# Designing a minibinder for a Bacillaceae methyltransferase domain-containing protein

The target is a methyltransferase domain-containing protein from Bacillaceae, possibly a single domain of it.

Target sequence: MDAVMAINSIEWVEQPLQVLNEFQKVLKPGGKLFLGLLGPTAGPRAHSYQRLYGKEAICNTMMPWEFERLALENGWELMDGMPVYKEEAKKLDTTNLPRFLKQALTFMWVFEFQKK

Starting binder: MSIYYFRFKDGKIHIKVVNDDDDDDDFDEEVVDNVKQLSKILVASLSPKFAEVIEMVLEKLDEDYIEKNN

Predicted starting complex, target first:
């Protein structure tokens, strides 16, 4: 395969690294992964609240900056990162924020990775 | 969970969709001629809330695979 697109998908798996390894197996050398990952305040992340009552939640706790590190440590090169901001964040000047704070303000952060 | 796989071959775009929610290992495989046709497939299969995300990815695919004469 030349490329893979995964939007709002890896938040629901127990083992994100296993999924990344499967993408590497199917991609050609230099193949691309485009991945959209929910920011911490995106609506579906609210499923995690029940963990405070000791219940399991299907949305994992992996944040965009954690996924970024995981991919970089495991054979991916970061080519680009693109924000889709929440409406509340569009009113803010985000220009000078560090990347992880920009990621925290997104509805979704979109990664472009390349298989090394 | 839906995962989309792309292959660019003979001036065509081949799309495979894998869904965890499907009852079997069936793939929906589509072959389209251009980014506009690809856009229609992605918009139809994903929630409207991802429209901006789809456009970002389509722009990257167009730059990397279609405009590059692959």
């Amino acid at each position: 395969m030349d490329a893979v697109m995964a939007i709002n998908s890896i938040e629901w798996v127990e083992q994100p690294l296993q999924v990344l390894n499967e993408f590497q197996k199917v991609l050609k050398p230099g193949g691309k992964l485009f991945l959209g990952l929910l920011g911490p305040t995106a609506g579906p992340r609210a499923h995690s609240y029940q963990r405070l009552y000791g219940k399991e939640a299907i949305c994992n706790t992996m944040m965009p900056w954690e996924f970024e590190r995981l991919a970089l440590e495991n054979g991916w090169e970061l080519m680009d990162g693109m924000p889709v901001y929440k409406e509340e964040a569009k009113k803010l000047d985000t220009t000078n924020l560090p990347r992880f704070l920009k990621q925290a303000l997104t509805f979704m952060w979109v990664f472009e990775f390349q298989k090394k | 969970m839906s995962i989309y796989y792309f292959r660019f071959k003979d001036g065509k775009i081949h799309i495979k969709v894998v869904n965890d929610d499907d009852d079997d290992d069936d793939f929906d495989e589509e072959v389209v001629d251009n980014v506009k046709q690809l856009s229609k497939i992605l918009v139809a299969s994903l929630s409207p809330k991802f429209a901006e995300v789809i456009e970002m990815v389509l722009e990257k695919l167009d730059e990397d695979y279609i405009e590059k004469n692959n």

All structures and binding outcomes described here are computational predictions, and none is a measurement.

## The first strand and the helices

What does F6R+I54A+V57Q do to the starting design, our first baseline? Computed binding goes down sharply, and no reliable complex emerges. In the baseline, binder F6 pairs its backbone with target D2 and A3 and rests against A3 and M5. Binder V57 meets target M5 and F34, while I54 only grazes target I7. Polar side chains probably suit this nonpolar patch poorly, though no single mutation can be blamed.

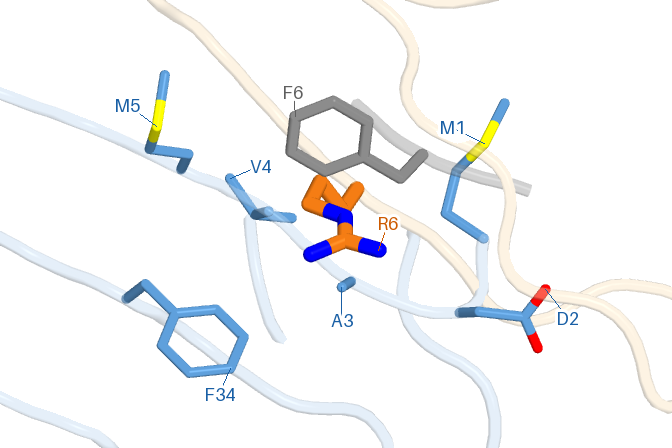
F6R near target D2, A3 and M5, with the variant laid onto the earlier pose, the old side chain gray, the new one orange and target residues blue. The close-ups each come from a single predicted structure, whose polar contacts are dashed; the text follows the consensus of the predictions, so the two can differ.

How does L42M+L46I fare? It lowers computed binding. Position 42, in the binder's first helix, keeps its contact with target M5, but loop position 46 loses its light touch on target M5 and I7. Binder E52 and Y65 also lose packing, so these modest swaps may shift the wider fit.

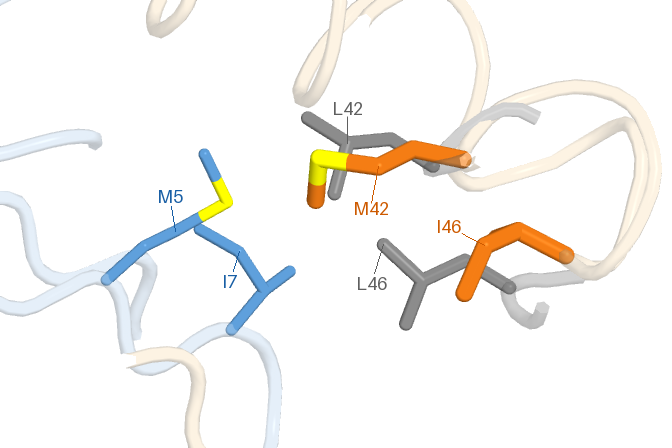
L42M+L46I beside target M5 and I7.

What happens with M1W+I54D? Computed binding falls steeply, leaving no dependable pose. Binder M1 had rested on target S9 at the start of the chain. I54 has little target contact, so it may mainly support the binder's own core, where a charge would be costly. The bulky tryptophan could also contribute.

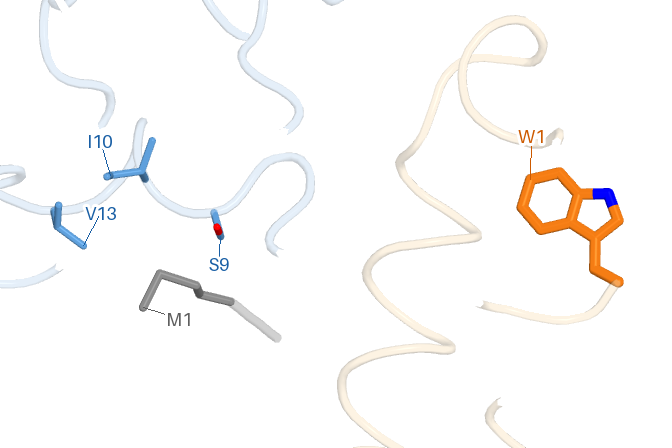
M1W, laid onto the earlier pose, with target S9, I10 and V13.

Where does L46D+F50G+E52P lead? Computed binding goes down, and none of the new residues holds a steady target contact. In the binder's second helix, F50 had covered target I7, N8, F107 and M108, and E52 had leaned on target V84. Losing the ring probably matters, and both glycine and proline tend to destabilize helices.

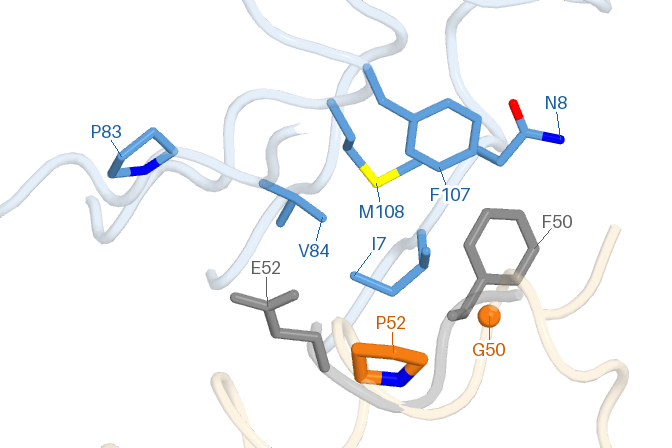
F50G+E52P with target I7, N8, V84, F107 and M108.

What about I3V+Y65E? The result is a large drop in computed binding, with no trustworthy placement of the binder. Its strand residue I3 had touched target F23. Y65, late in the second helix, had lain against target D2, A3 and K32 and hydrogen-bonded to the backbone of D2. Glutamate removes that ring and may bring a negative charge near D2, making it the likelier cause.

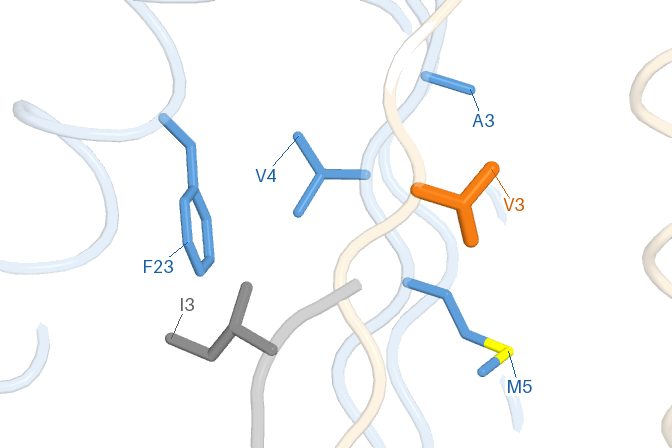
I3V, laid onto the earlier pose, near target M5 and F23.

## The second helix and its neighbors

What follows from M56Y+Y65F? Computed binding goes up, and this design becomes the baseline. Binder M56 had packed against target M82 and V84. Y56 keeps M82, trades V84 for V110 and adds a hydrogen bond to target D80. Tyrosine plausibly suits this spot because its ring covers nonpolar surface while its hydroxyl reaches an acid. Binder F65 retains the old packing without the hydrogen bond. The step cannot separate the two contributions.

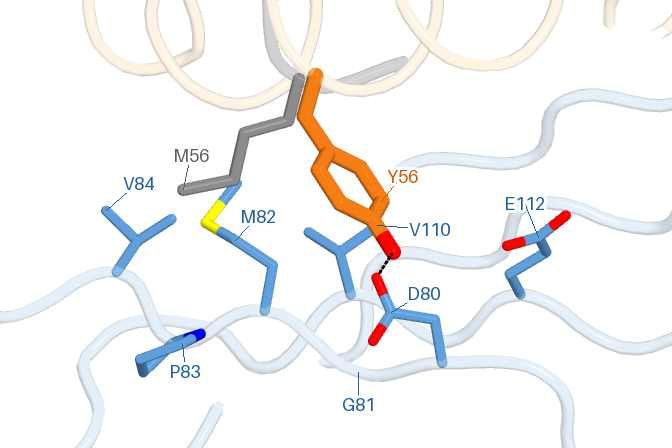
M56Y with target D80, M82, V84 and V110.

Does Y4F make a difference? Computed binding stays about level, and the baseline stands. Either ring at this binder strand position lies against target M5, and the backbone hydrogen bond to M5 persists. The hydroxyl appears dispensable.

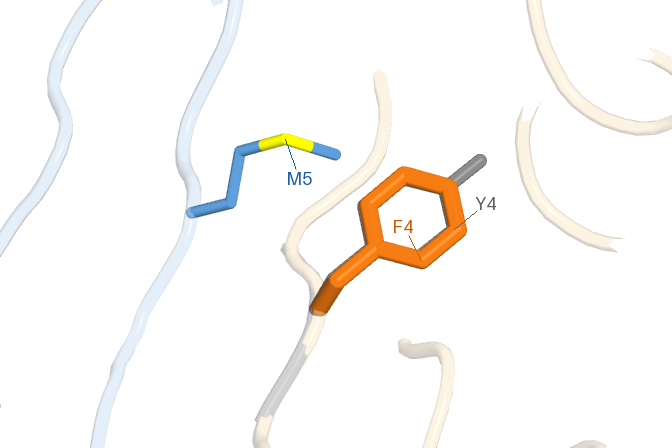
Y4F beside target M5.

How does the design respond to L42I+F65T? Computed binding goes far down. Binder I42 still touches target M5, but T65 loses the ring's contacts with target D2, A3 and K32. Together with the glutamate result, this suggests a need for a large ring at 65, though neither replacement is tested alone.

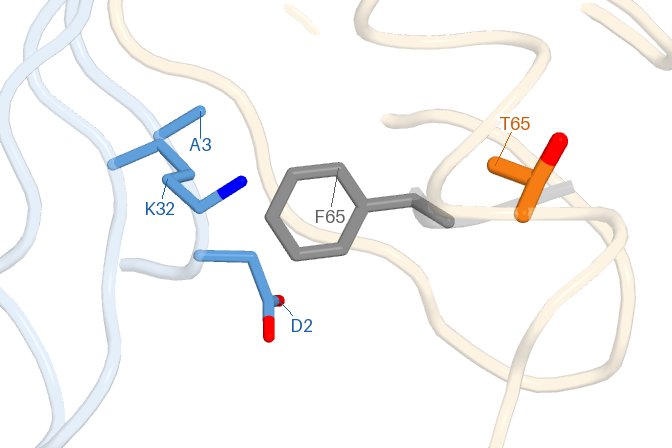
F65T with target D2, A3 and K32.

What is the effect of Y4E+F6I? Computed binding drops heavily, and the complex cannot be modelled with confidence. Both binder positions had paired with the target's backbone and laid rings against its M5. Side chains do not form those backbone bonds, but the rings may shield them and hold the strands together.

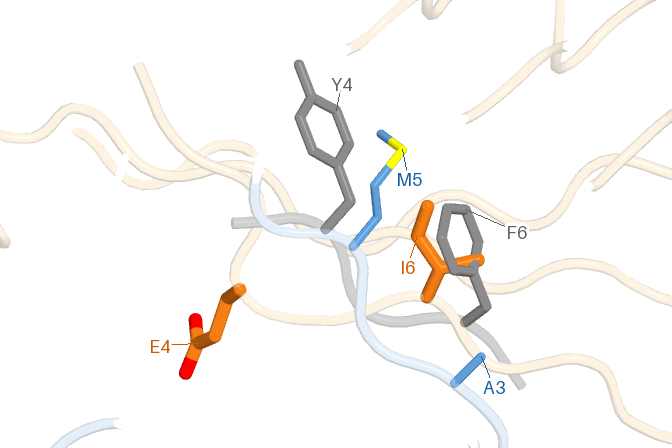
Y4E+F6I, laid onto the earlier pose, with target A3 and M5.

What does F50V do on its own? Computed binding goes down. Where the binder's phenylalanine spanned target I7, N8, F107 and M108, valine only brushes I7. Neighboring binder residues K49 and E52 lose their packing too, and a new salt bridge from binder K68 to target D2 does not make up the loss. This broad patch seems to need a large side chain.

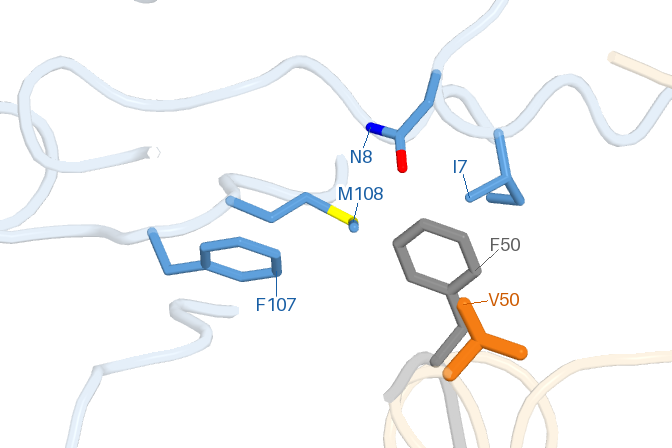
F50V with target I7, N8, F107 and M108.

How does L42F+V57E turn out? Computed binding declines steeply, with no credible pose. Binder L42 and V57 had both touched target M5, and V57 also met target F34. As with the earlier glutamine, a polar group at 57 probably fits badly between these nonpolar residues, although the ring at 42 might also crowd the site.

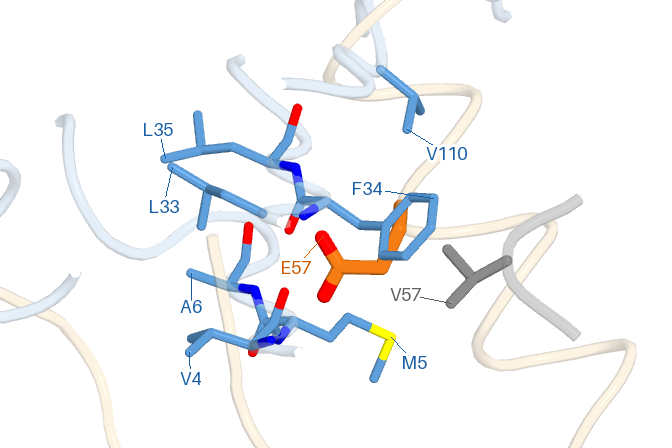
V57E, laid onto the earlier pose, near target M5, F34 and V110.

What comes of D64L? Computed binding rises, giving a new baseline. Binder D64 had formed a salt bridge with target K32, but also sat near the like charge of target E112. Leucine packs against K32 instead. Removing the repulsion while covering the lysine's hydrocarbon stem may be worth more than the salt bridge. Elsewhere, binder E52 gains a salt bridge with target K90, while F65 loses its target contacts, so those particular contacts seem not to be essential.

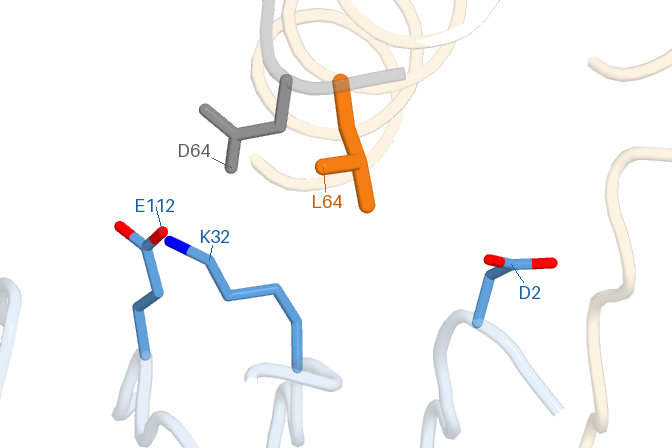
D64L with target D2, K32 and E112.

## The strand pairing and the loop between helices

What does Y4L+F8H+K49S bring? Computed binding goes down by a wide margin. Binder L4 and H8 keep their backbone hydrogen bonds to target M5 and D2, respectively, but lose the side-chain packing on them. Binder S49 gives up the lysine's contact with target F107. Backbone pairing apparently needs support from side chains, though the loss cannot be assigned to one position.

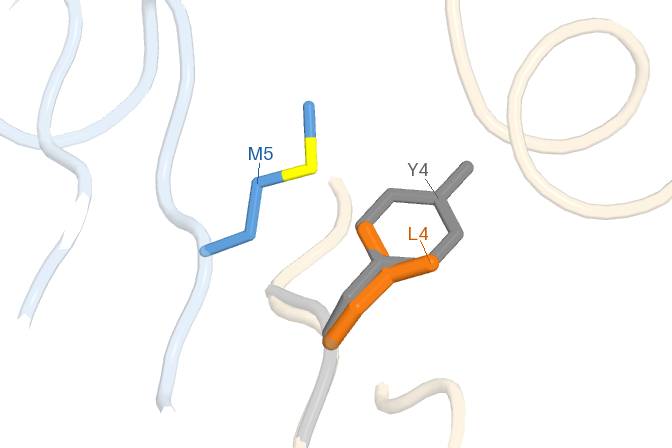
Y4L beside target M5.

And what of V43H+L46Y+V53A? Computed binding goes up, and all three mutations pass into the baseline. In the binder's loop, Y46 packs against target M5 and I7, which leucine only skimmed and the earlier isoleucine and aspartate failed to hold. Binder V53 had pressed on target I7 and V110, whereas A53 touches that area only lightly. The ring may fill space while alanine makes room, but neither is tested alone. Binder position 43 has no steady target contact before or after.

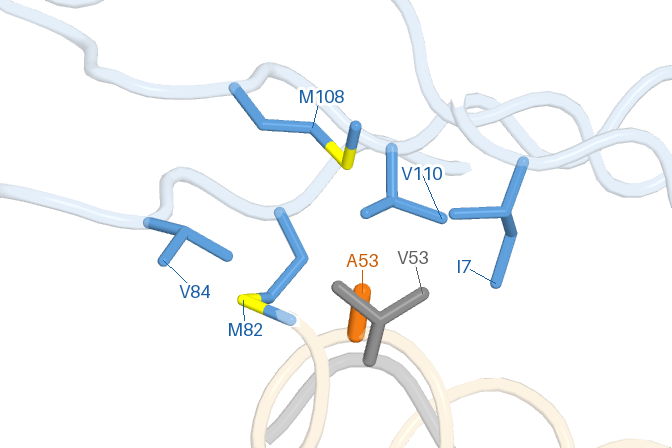
V53A with target I7, M82, V84, M108 and V110.

Does I3V+R7K alter the picture? Computed binding is essentially unchanged, so the baseline remains. Binder V3 still reaches target F23, and K7, like the arginine, only grazes target M1 and D2. This tolerance for valine points to Y65E as the likelier source of the earlier drop with I3V+Y65E.

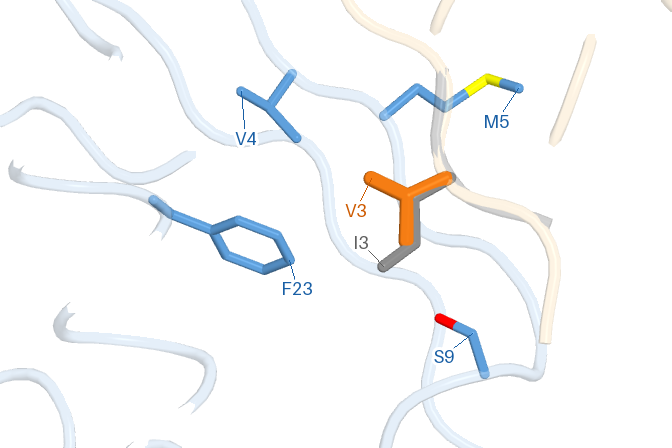
I3V with target V4, M5, S9 and F23.

What changes with S2L+I3V? Computed binding holds roughly steady, and neither mutation is kept. Binder L2 makes a backbone hydrogen bond to target S9, which serine only brushed. V3 stays on target F23, and binder M1 gains target V19. Extra contacts at this possibly flexible chain end seem to add little.

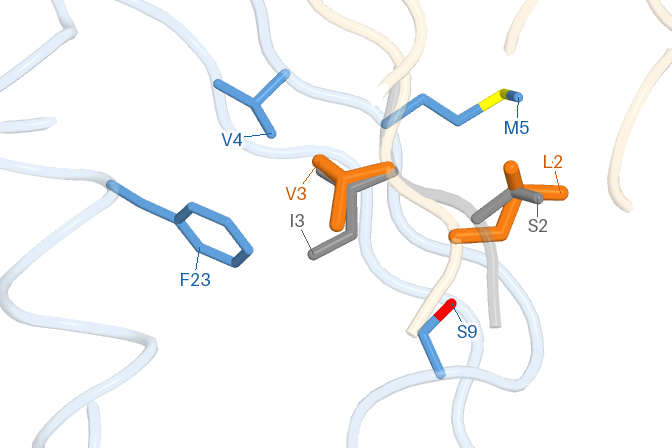
S2L+I3V near target S9 and F23.

## Across the strand and the second helix

What happens under F6E+Y56M+L61Q? Computed binding plunges, and no convincing complex is found. The step removes the binder's F6 ring from target A3 and M5, its Y56 hydroxyl from target D80, and its L61 side chain from target F34. Methionine at 56 was compatible with a pose in the starting design, so suspicion falls mainly on the two polar replacements.

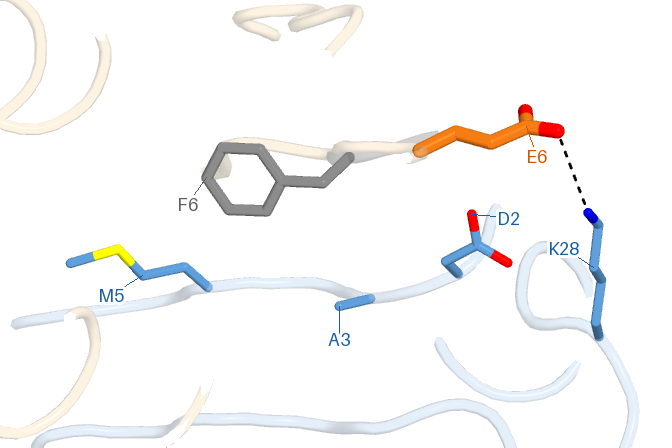
F6E with target D2, A3, M5 and K28.

How does Y4F behave on the present baseline? Again computed binding barely moves, and tyrosine stays. Binder F4 preserves both the packing and the backbone bond with target M5, supporting the idea that the ring matters more than its hydroxyl.

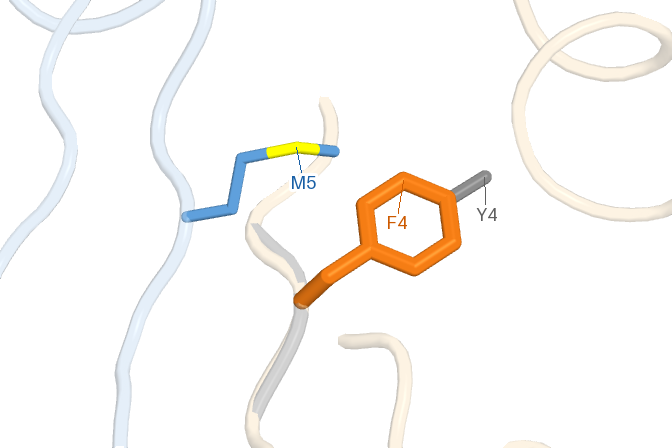
Y4F against target M5.

Where does F50W+L64Q+K68Y leave the design? Computed binding remains about the same, and the baseline is retained. Binder W50 keeps the phenylalanine's contacts and also reaches target L38. Q64 stays on target K32 and hydrogen-bonds to the backbone of target D2, but loses the contact with target F34 that leucine makes in this baseline. Binder Y68 gives up both a salt bridge with D2 and an unfavorable approach to target K28. Gains and losses may cancel, or each may be small.

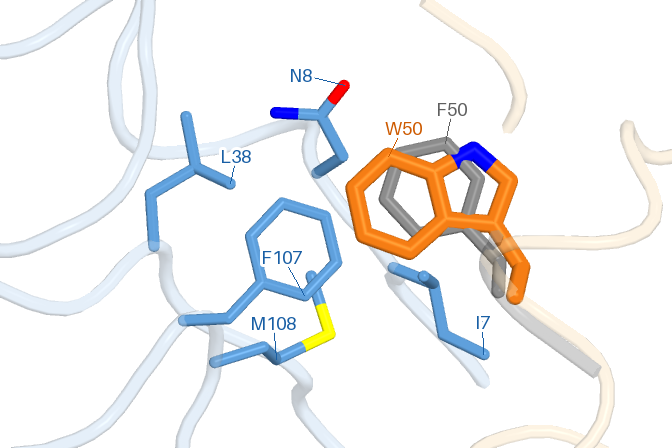
F50W with target I7, N8, L38, F107 and M108.

## The resulting interface

The best design carries V43H+L46Y+V53A+M56Y+D64L+Y65F. Its computed binding is far above that of the start, and its interface is predicted with confidence.

Final binder: MSIYYFRFKDGKIHIKVVNDDDDDDDFDEEVVDNVKQLSKILHASYSPKFAEAIEYVLEKLDELFIEKNN

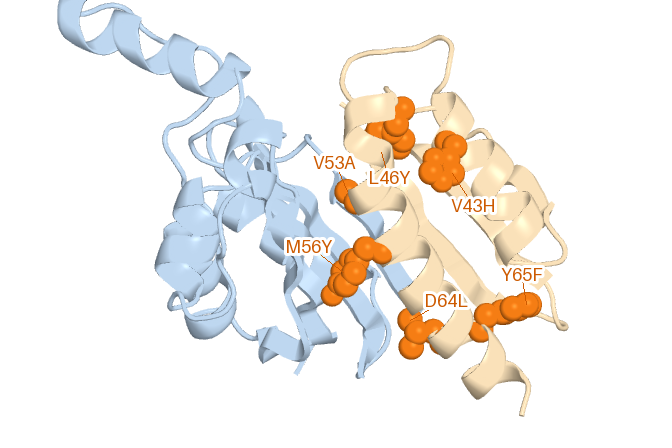
The whole final complex, with the target pale blue, the binder pale orange and side chains that differ from the start as orange spheres.

## What this target wants from a binder

The predictions favor a binder strand that pairs with the target's D2, A3 and M5, with aromatic side chains at binder positions 4, 6 and 8. Tyrosine and phenylalanine serve equally at 4, and either isoleucine or valine at 3 can meet target F23.

Around target M5, I7 and F34, the predictions favor nonpolar cover from binder L42, V57 and L61, with Y46 alongside a small residue at 53. Position 50 needs a large ring for the patch around target F107 and M108.

Near target D80 and E112, the favored arrangement has binder Y56 donating a hydrogen bond and K60 forming salt bridges. An uncharged residue at 64 is preferred over aspartate, and the best designs keep a ring at 65.

The models argue against shrinking F50 or placing an acid near target E112. They also disfavor stripping the strand's rings, putting polar groups at binder positions 54, 57 or 61, and adding glycine or proline to the second helix, although those cautions come from mutations tested in combination.